# Fitting an antibody to a MoaD/ThiS family protein

This site on a gammaproteobacterial MoaD/ThiS family protein posed a mixed chemical problem. Greasy and aromatic side chains lay among acids, bases and exposed backbone, so an antibody Fv had to cover nonpolar surface without leaving buried polar groups unpaired.

Target: MKIFLSYINNSKTHLKEFEVAEGSTVKDLLEHNEVRHLIKKQQNHDYKIGVNGEILDGKFFPKPDKYRLNEGERVEFYGPLKVDPKENRKKRSS

Starting Fv: VH: QVQLVQSGAEVKKPGASVKVSCKASGYTFDIYFDSWVRQAPGQGIEWMGWIITDDYIMNYAQKVQGRVTMTTDRSTSTAYMDLRSLRSDDTAVYYCARKVRKKDPNGRRVVLDLVWGQGTTVTVSS VL: DVVMTQSPLSLPVTLGQPASISCRSSQSLLLGGGIDFLNWFQQRPGQSPRRLIYKGSNRDSGVPDRFSGSGSGTDFTLKISRVEAEDVGFYYCMQYLLLALTFGGGTKVEIK

Each mutation's effect was inferred from modelled complexes, so structures and outcomes alike were computed, not measured. Numbering runs sequentially along each chain. Antibody residues are marked heavy or light, and unmarked residues belong to the target. The baseline is the best design so far, initially the starting Fv.

## Candidate 1

Heavy Lys99→Tyr + light Phe37→Gln + light Tyr96→Asp replaced a lysine hydrogen-bonded to the target's Gly53 backbone and two aromatics at its Arg74. Light Phe37 lay against that arginine, while light Tyr96 bonded to it through backbone.

The candidate ranked far worse, and the complex could not be modelled reliably. Stripping aromatic cover from Arg74 may have contributed, but no single mutation could be blamed.

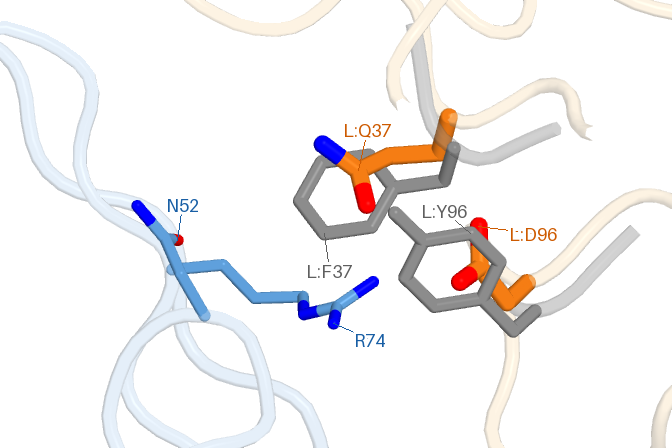
Light Phe37→Gln and light Tyr96→Asp near target Asn52 and Arg74, with old side chains gray, new ones orange and target residues blue. Dashes in these pictures mark polar contacts in a single prediction; some don't hold up in repeat predictions, and the text doesn't count them.

## Candidate 2

Light Leu31→Asp + light Gly33→Ala + light Leu97→Asn altered residues that respectively touched Phe4 and Arg74, shared a backbone hydrogen bond with Gly72, and covered Leu15 while bonding to Arg74 through backbone.

The calculation strongly disfavored the set and left its placement uncertain. Polar replacements probably suited the greasy Phe4 and Leu15 poorly.

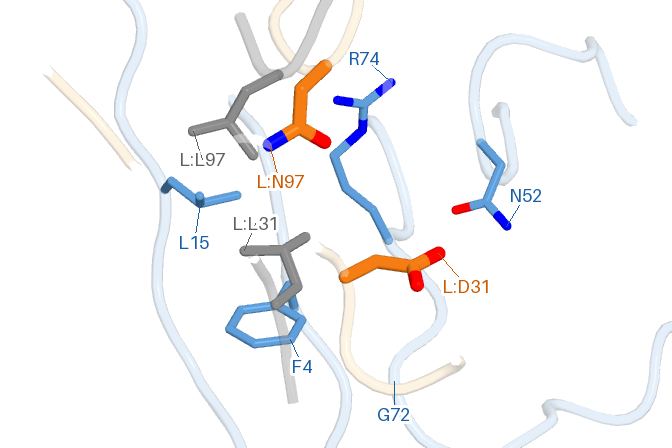
Light Leu97→Asn and light Leu31→Asp near target Phe4, Leu15 and Arg74.

## Candidate 3

In heavy Ile52→Leu + light Leu98→Tyr, the isoleucine had rested against Lys48 and Tyr78, while the leucine only grazed Thr13 and Leu15.

The predicted effect was negative. Heavy Leu52 kept both partners and light Tyr98 met Leu15. Despite gains elsewhere, heavy Ile57 lost Tyr47 and Lys48, and heavy Met58 lost Leu81. Moving the side-chain branch may have unsettled heavy CDR2.

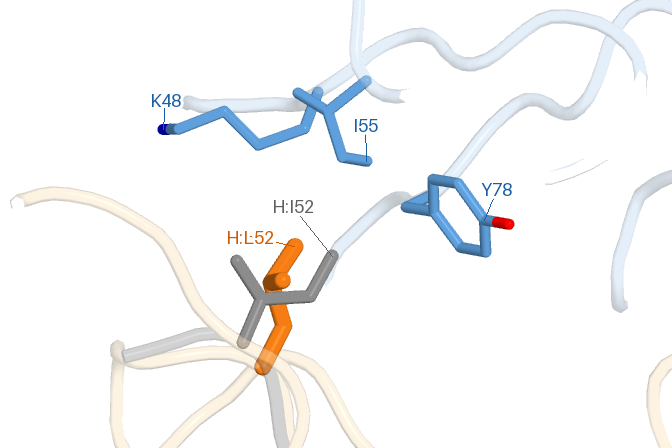
Heavy Ile52→Leu beside target Lys48, Ile55 and Tyr78.

## Candidate 4

Heavy Leu112→Met + light Gly32→Leu + light Ala100→Lys changed one residue lying against Glu54 and two peripheral ones. The glycine brushed Phe4 and Gly72, and the alanine brushed Thr13.

This was predicted to diminish binding sharply, and no dependable arrangement emerged. The two small residues may have occupied spaces too tight for larger ones.

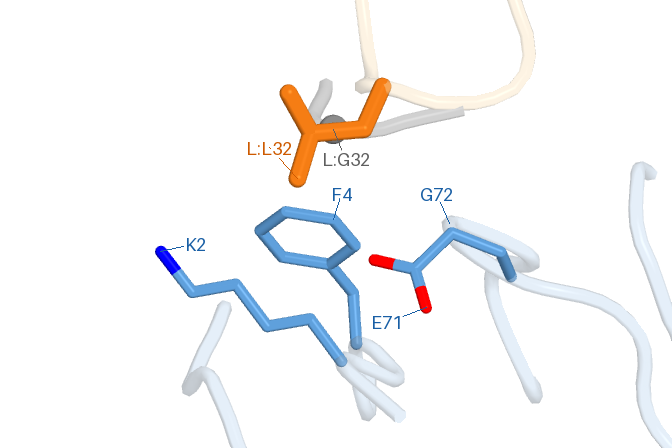
Light Gly32→Leu near target Phe4, Glu71 and Gly72.

## Candidate 5

Next came heavy Phe33→Pro + heavy Arg101→Pro + light Leu99→Phe. The phenylalanine had covered Ile55 and Tyr78. The arginine had bonded to the Ile55 backbone, paired with Asp57 and touched Phe60. The leucine had nestled among Tyr7, Ile8, Thr13 and Tyr78.

The combination ranked worse. Heavy Pro33 made no lasting contact and heavy Pro101 retained only Phe60, although light Phe99 additionally reached Ser6 and Glu76. The lost interactions plausibly outweighed that wider reach.

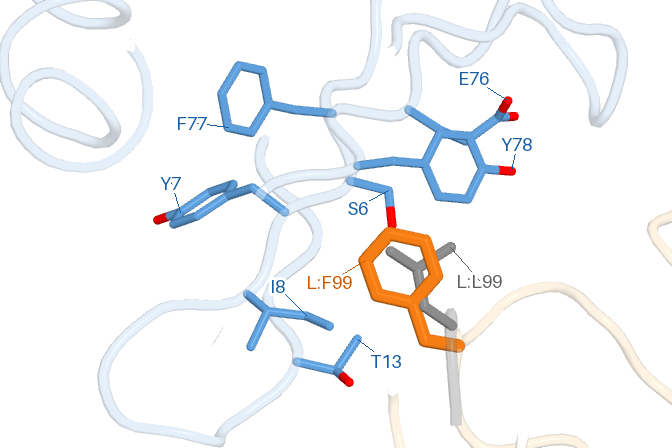
Light Leu99→Phe among target Ser6, Tyr7, Ile8, Thr13, Glu76 and Tyr78.

## Candidate 6

Light Gly33→Ser + light Phe37→Leu + light Leu99→Ile revisited the backbone partner of Gly72, the ring against Arg74 and the leucine between Ile8 and Tyr78.

These modest substitutions were expected to hurt badly, and the model found no convincing fit. Glycine permits unusual backbone angles, flat rings suit arginine, and isoleucine branches earlier than leucine, so any of the changes could have mattered.

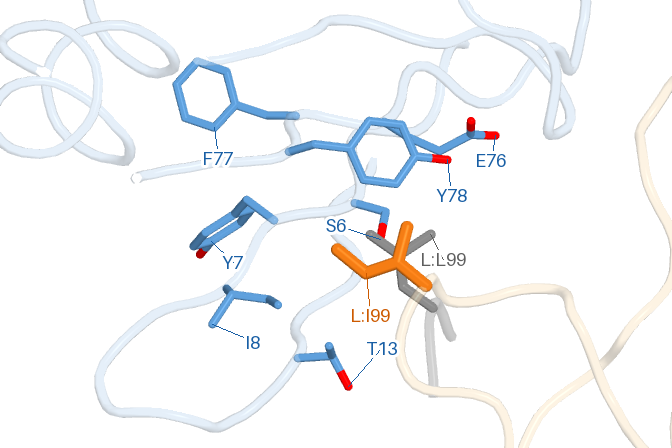
Light Leu99→Ile near target Tyr7, Ile8, Thr13 and Tyr78.

## Candidate 7

Heavy Ile31→Asp + heavy Asp54→Gly changed two residues at the fringe of Lys48, with the isoleucine also skimming Asp57.

The pair ranked better and became the baseline. Heavy Asp31 formed a salt bridge with Lys48, while heavy Gly54 had no stable partner. The Fv repositioned, gaining bonds from heavy Asp30 to Lys59 and heavy Tyr32 to Glu54 but losing some others, including heavy Lys99 to Gly53. A better-placed negative charge was the likely benefit, though neither mutation was tested alone.

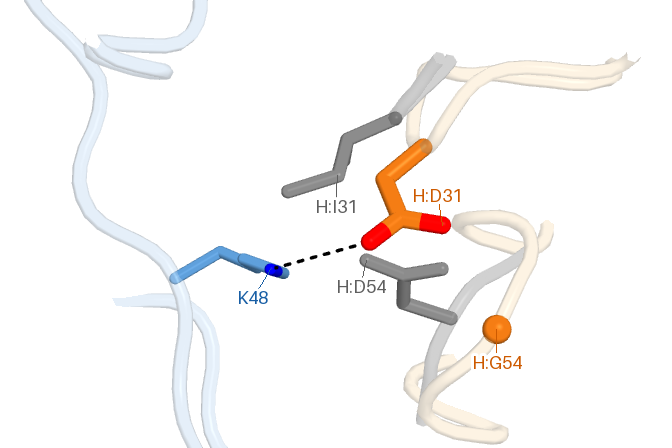
Heavy Ile31→Asp and heavy Asp54→Gly near target Lys48, with the old binder laid onto the new pose.

## Candidate 8

Heavy Tyr32→Trp + heavy Tyr56→Val + heavy Leu112→Phe replaced a tyrosine bonded to Glu54 and the Ile55 backbone, another resting on Pro85, and a leucine now touching Phe60.

The calculation disfavored this candidate. In an altered orientation, heavy Trp32 disengaged, heavy Val56 made only glancing contacts and heavy Phe112 met Glu54. Heavy Asp55 also lost its salt bridge to Lys48. Giving up these polar interactions may explain the decline.

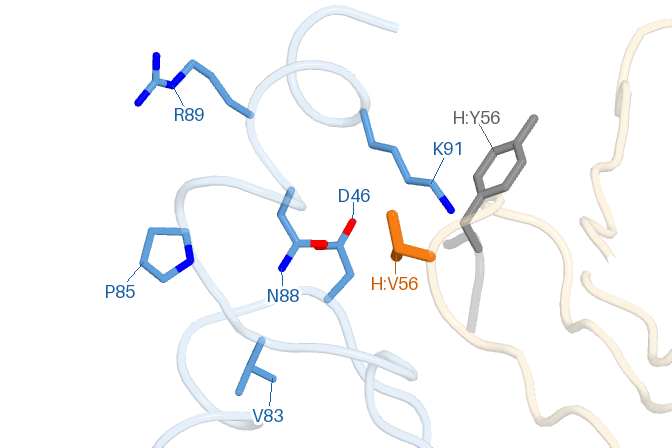
Heavy Tyr56→Val near target Asp46 and Pro85.

## Candidate 9

In heavy Arg109→Pro + light Leu99→Phe, the arginine had no regular partner. The leucine touched Ile8, Thr13 and Tyr78, and its backbone bonded to Thr13.

Binding was predicted to diminish. Heavy Pro109 reached Phe60 and light Phe99 spread onto Ser6 and Tyr7, but the Thr13 bond disappeared and heavy Trp50 lost Ile8. As in candidate 5, the larger ring touched more without improving the ranking, perhaps because it crowded this patch.

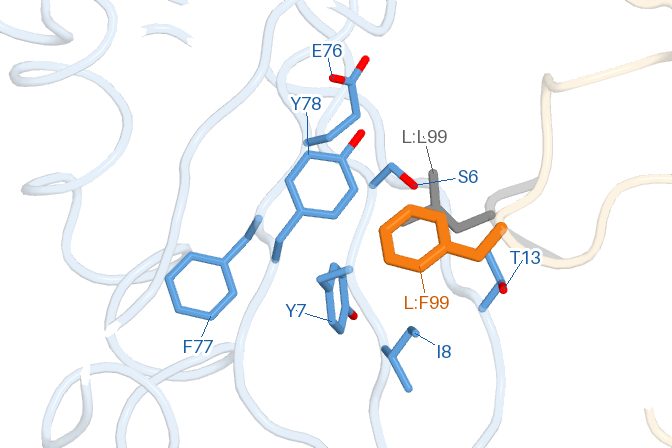
Light Leu99→Phe against target Ser6, Tyr7, Ile8, Thr13 and Tyr78.

## Candidate 10

Heavy Trp50→Thr + light Leu31→Phe shrank a residue spanning Ile8 and Tyr78 and enlarged one against Phe4 and Arg74.

The predicted effect was strongly negative. Light Phe31 added Leu15, but heavy Thr50 lost hold of the target. The Fv moved, bringing heavy Asp31 near the similarly charged Asp57. Losing the broad indole surface seemed the likelier cause.

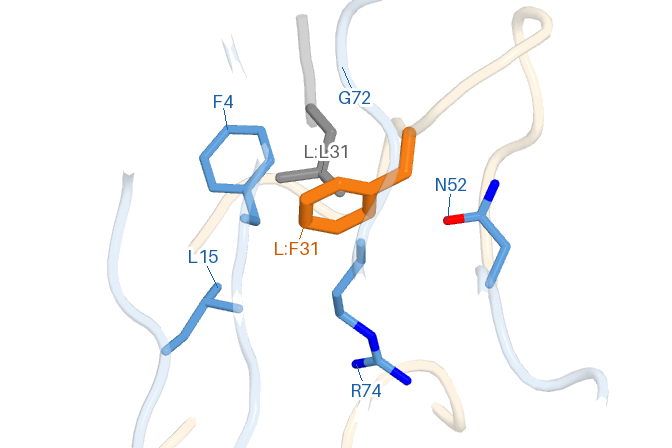
Light Leu31→Phe near target Phe4, Leu15 and Arg74, with the old binder laid onto the new pose.

## Candidate 11

Heavy Asp55→Ser + heavy Lys103→Arg + light Leu98→Asp altered an acid that paired with Lys48 but sat near Asp46, a lysine without a consistent partner, and a leucine against Thr13.

The calculation favored this set, making it the baseline. As the Fv resettled, light Asp98 hydrogen-bonded to Thr13, while heavy Ser55 and heavy Arg103 made no persistent contact. The new bond and relief of repulsion from Asp46 may together have repaid the lost salt bridge.

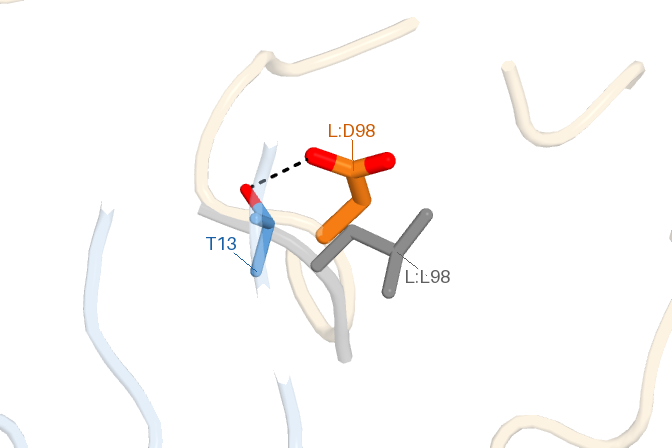
Light Leu98→Asp beside target Thr13.

## Candidate 12

Heavy Ile52→Pro + heavy Val110→Ile changed the residue against Lys48, Ile55 and Tyr78 and another against Phe60.

The candidate ranked much worse, with no trustworthy model of the complex. Proline may have distorted heavy CDR2, though the added bulk near Phe60 could not be excused.

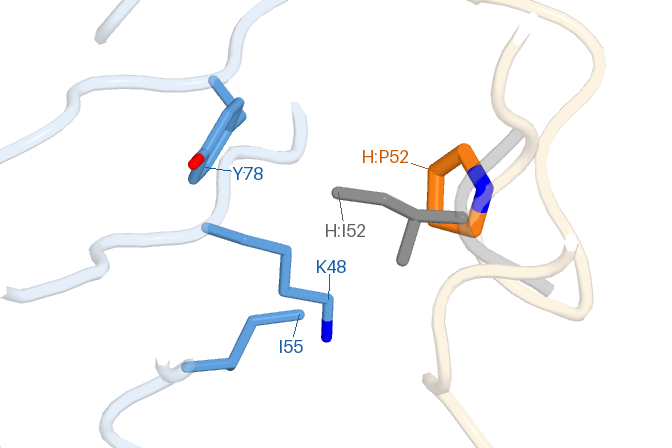
Heavy Ile52→Pro near target Lys48, Ile55 and Tyr78, with the variant laid onto the earlier design's pose.

## Candidate 13

In heavy Arg101→Tyr + heavy Asp113→Gly + light Ile35→Asn, the arginine had paired with Asp57 and touched Phe60, the aspartate lacked a steady partner, and the isoleucine lay against Asn52.

The mutations were predicted to boost binding and were carried forward. Heavy Tyr101 hydrogen-bonded to Glu54 while lying against it, Phe60 and Phe61. Light Asn35 bonded to the Gly72 backbone, and heavy Gly113 stayed unengaged. Tyrosine's ring and hydroxyl appeared to suit this aromatic, acidic patch, although the credit could not be divided.

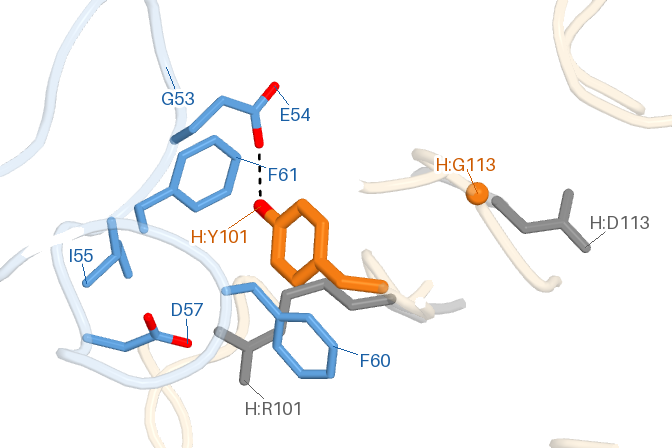
Heavy Arg101→Tyr and heavy Asp113→Gly near target Glu54, Asp57, Phe60 and Phe61.

## Candidate 14

Heavy Ile52→Val + heavy Asn59→Arg + heavy Tyr101→Phe altered the contact with Lys48, Ile55 and Tyr78, the contact with Ile8, and the ring bonded to Glu54.

This was expected to hurt considerably. Heavy Val52 no longer reached Tyr78, while heavy Arg59 kept Ile8. Heavy Phe101 left Glu54, Phe60 and Phe61 for Lys59, and neighboring heavy CDR3 contacts vanished. The hydroxyl may have been holding that loop in place.

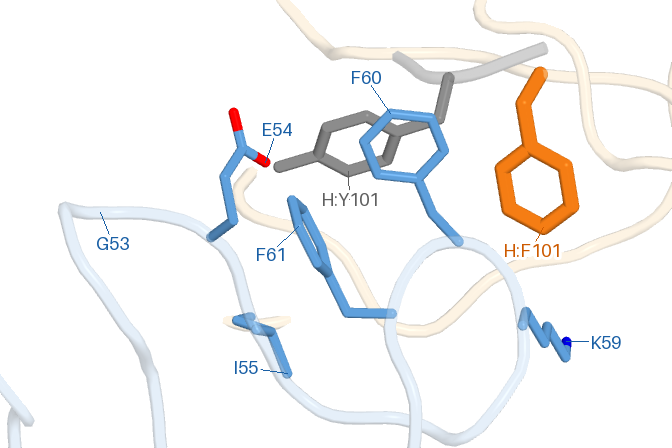
Heavy Tyr101→Phe near target Glu54, Lys59, Phe60 and Phe61.

## Candidate 15

Heavy Ser55→Gly + light Gly33→Tyr + light Leu97→Phe replaced an unengaged serine, a glycine now just grazing Glu71 and Gly72, and a leucine whose backbone bonded to Arg74.

The candidate was heavily disfavored. Light Phe97 kept that bond and gained Leu15, light Tyr33 found no partner, and heavy Gly55 brushed Asp46. Small losses at Ile55 and Pro80 hardly explained the drop. As in candidates 2 and 6, light Gly33 had been replaced, hinting that its loop needed glycine.

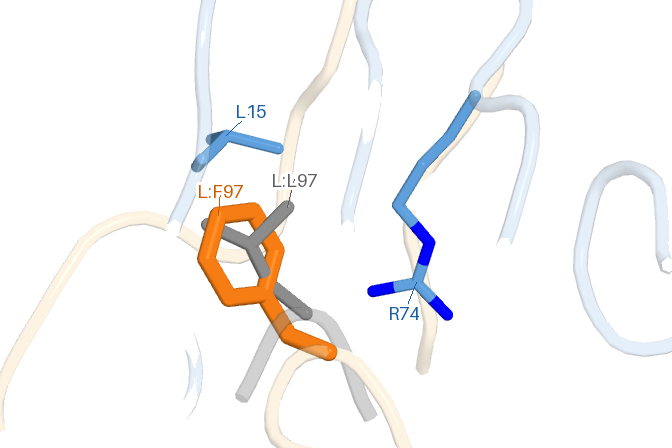
Light Leu97→Phe beside target Leu15 and Arg74.

## Candidate 16

Heavy Tyr32→Thr + heavy Leu114→Phe changed a tyrosine that now only brushed Phe60 and a leucine with no sustained target contact.

The predicted effect was large and negative. Heavy Thr32 merely grazed Ile55 and heavy Phe114 stayed unengaged. Elsewhere, heavy Asn59 lost Ile8, heavy Leu112 lost Glu54, and light Leu99 lost its Thr13 bond. The damage was probably indirect, through altered loop support.

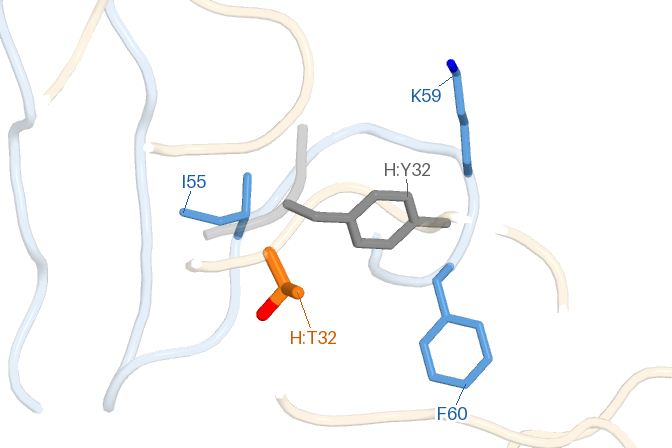
Heavy Tyr32→Thr near target Ile55, Lys59 and Phe60.

## The resulting design

Candidate 13, which retained the mutations of candidates 7 and 11, was best overall. It ranked far better than the starting Fv, and its interface was predicted with confidence.

Final Fv: VH: QVQLVQSGAEVKKPGASVKVSCKASGYTFDDYFDSWVRQAPGQGIEWMGWIITGSYIMNYAQKVQGRVTMTTDRSTSTAYMDLRSLRSDDTAVYYCARKVYKRDPNGRRVVLGLVWGQGTTVTVSS VL: DVVMTQSPLSLPVTLGQPASISCRSSQSLLLGGGNDFLNWFQQRPGQSPRRLIYKGSNRDSGVPDRFSGSGSGTDFTLKISRVEAEDVGFYYCMQYLDLALTFGGGTKVEIK

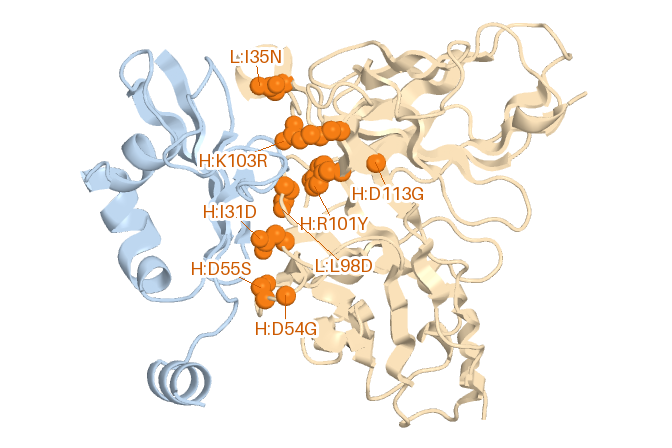
The whole final complex, with the target pale blue, the binder pale orange and side chains that differ from the start as orange spheres.

## What this target wants from a binder

The predictions favored hydrophobic cover over target Ile8, Ile55 and Tyr78, supplied by heavy Phe33, Trp50, Ile52 and Ile57 and by light Leu99. Around target Phe4 and Arg74, they favored keeping light Leu31, the ring of light Phe37, and the backbone bonds from light Tyr96 and Leu97.

Polar groups were favored where they found specific partners: an acid at heavy 31 for target Lys48, a hydrogen-bond acceptor at light 98 for Thr13, and an amide at light 35 for the Gly72 backbone. The patch of Glu54, Phe60 and Phe61 suited tyrosine at heavy 101, supported by heavy Lys99 pairing with Glu54 and by nonpolar heavy Val110 and Leu112.

The calculations suggested avoiding an acid beside target Asp46, shrinking heavy Trp50, removing the hydroxyl of heavy Tyr101, and replacing heavy Tyr32, heavy Ile52, light Gly33 or light Leu99. Because every candidate combined mutations, these preferences remained inferences about predicted binding.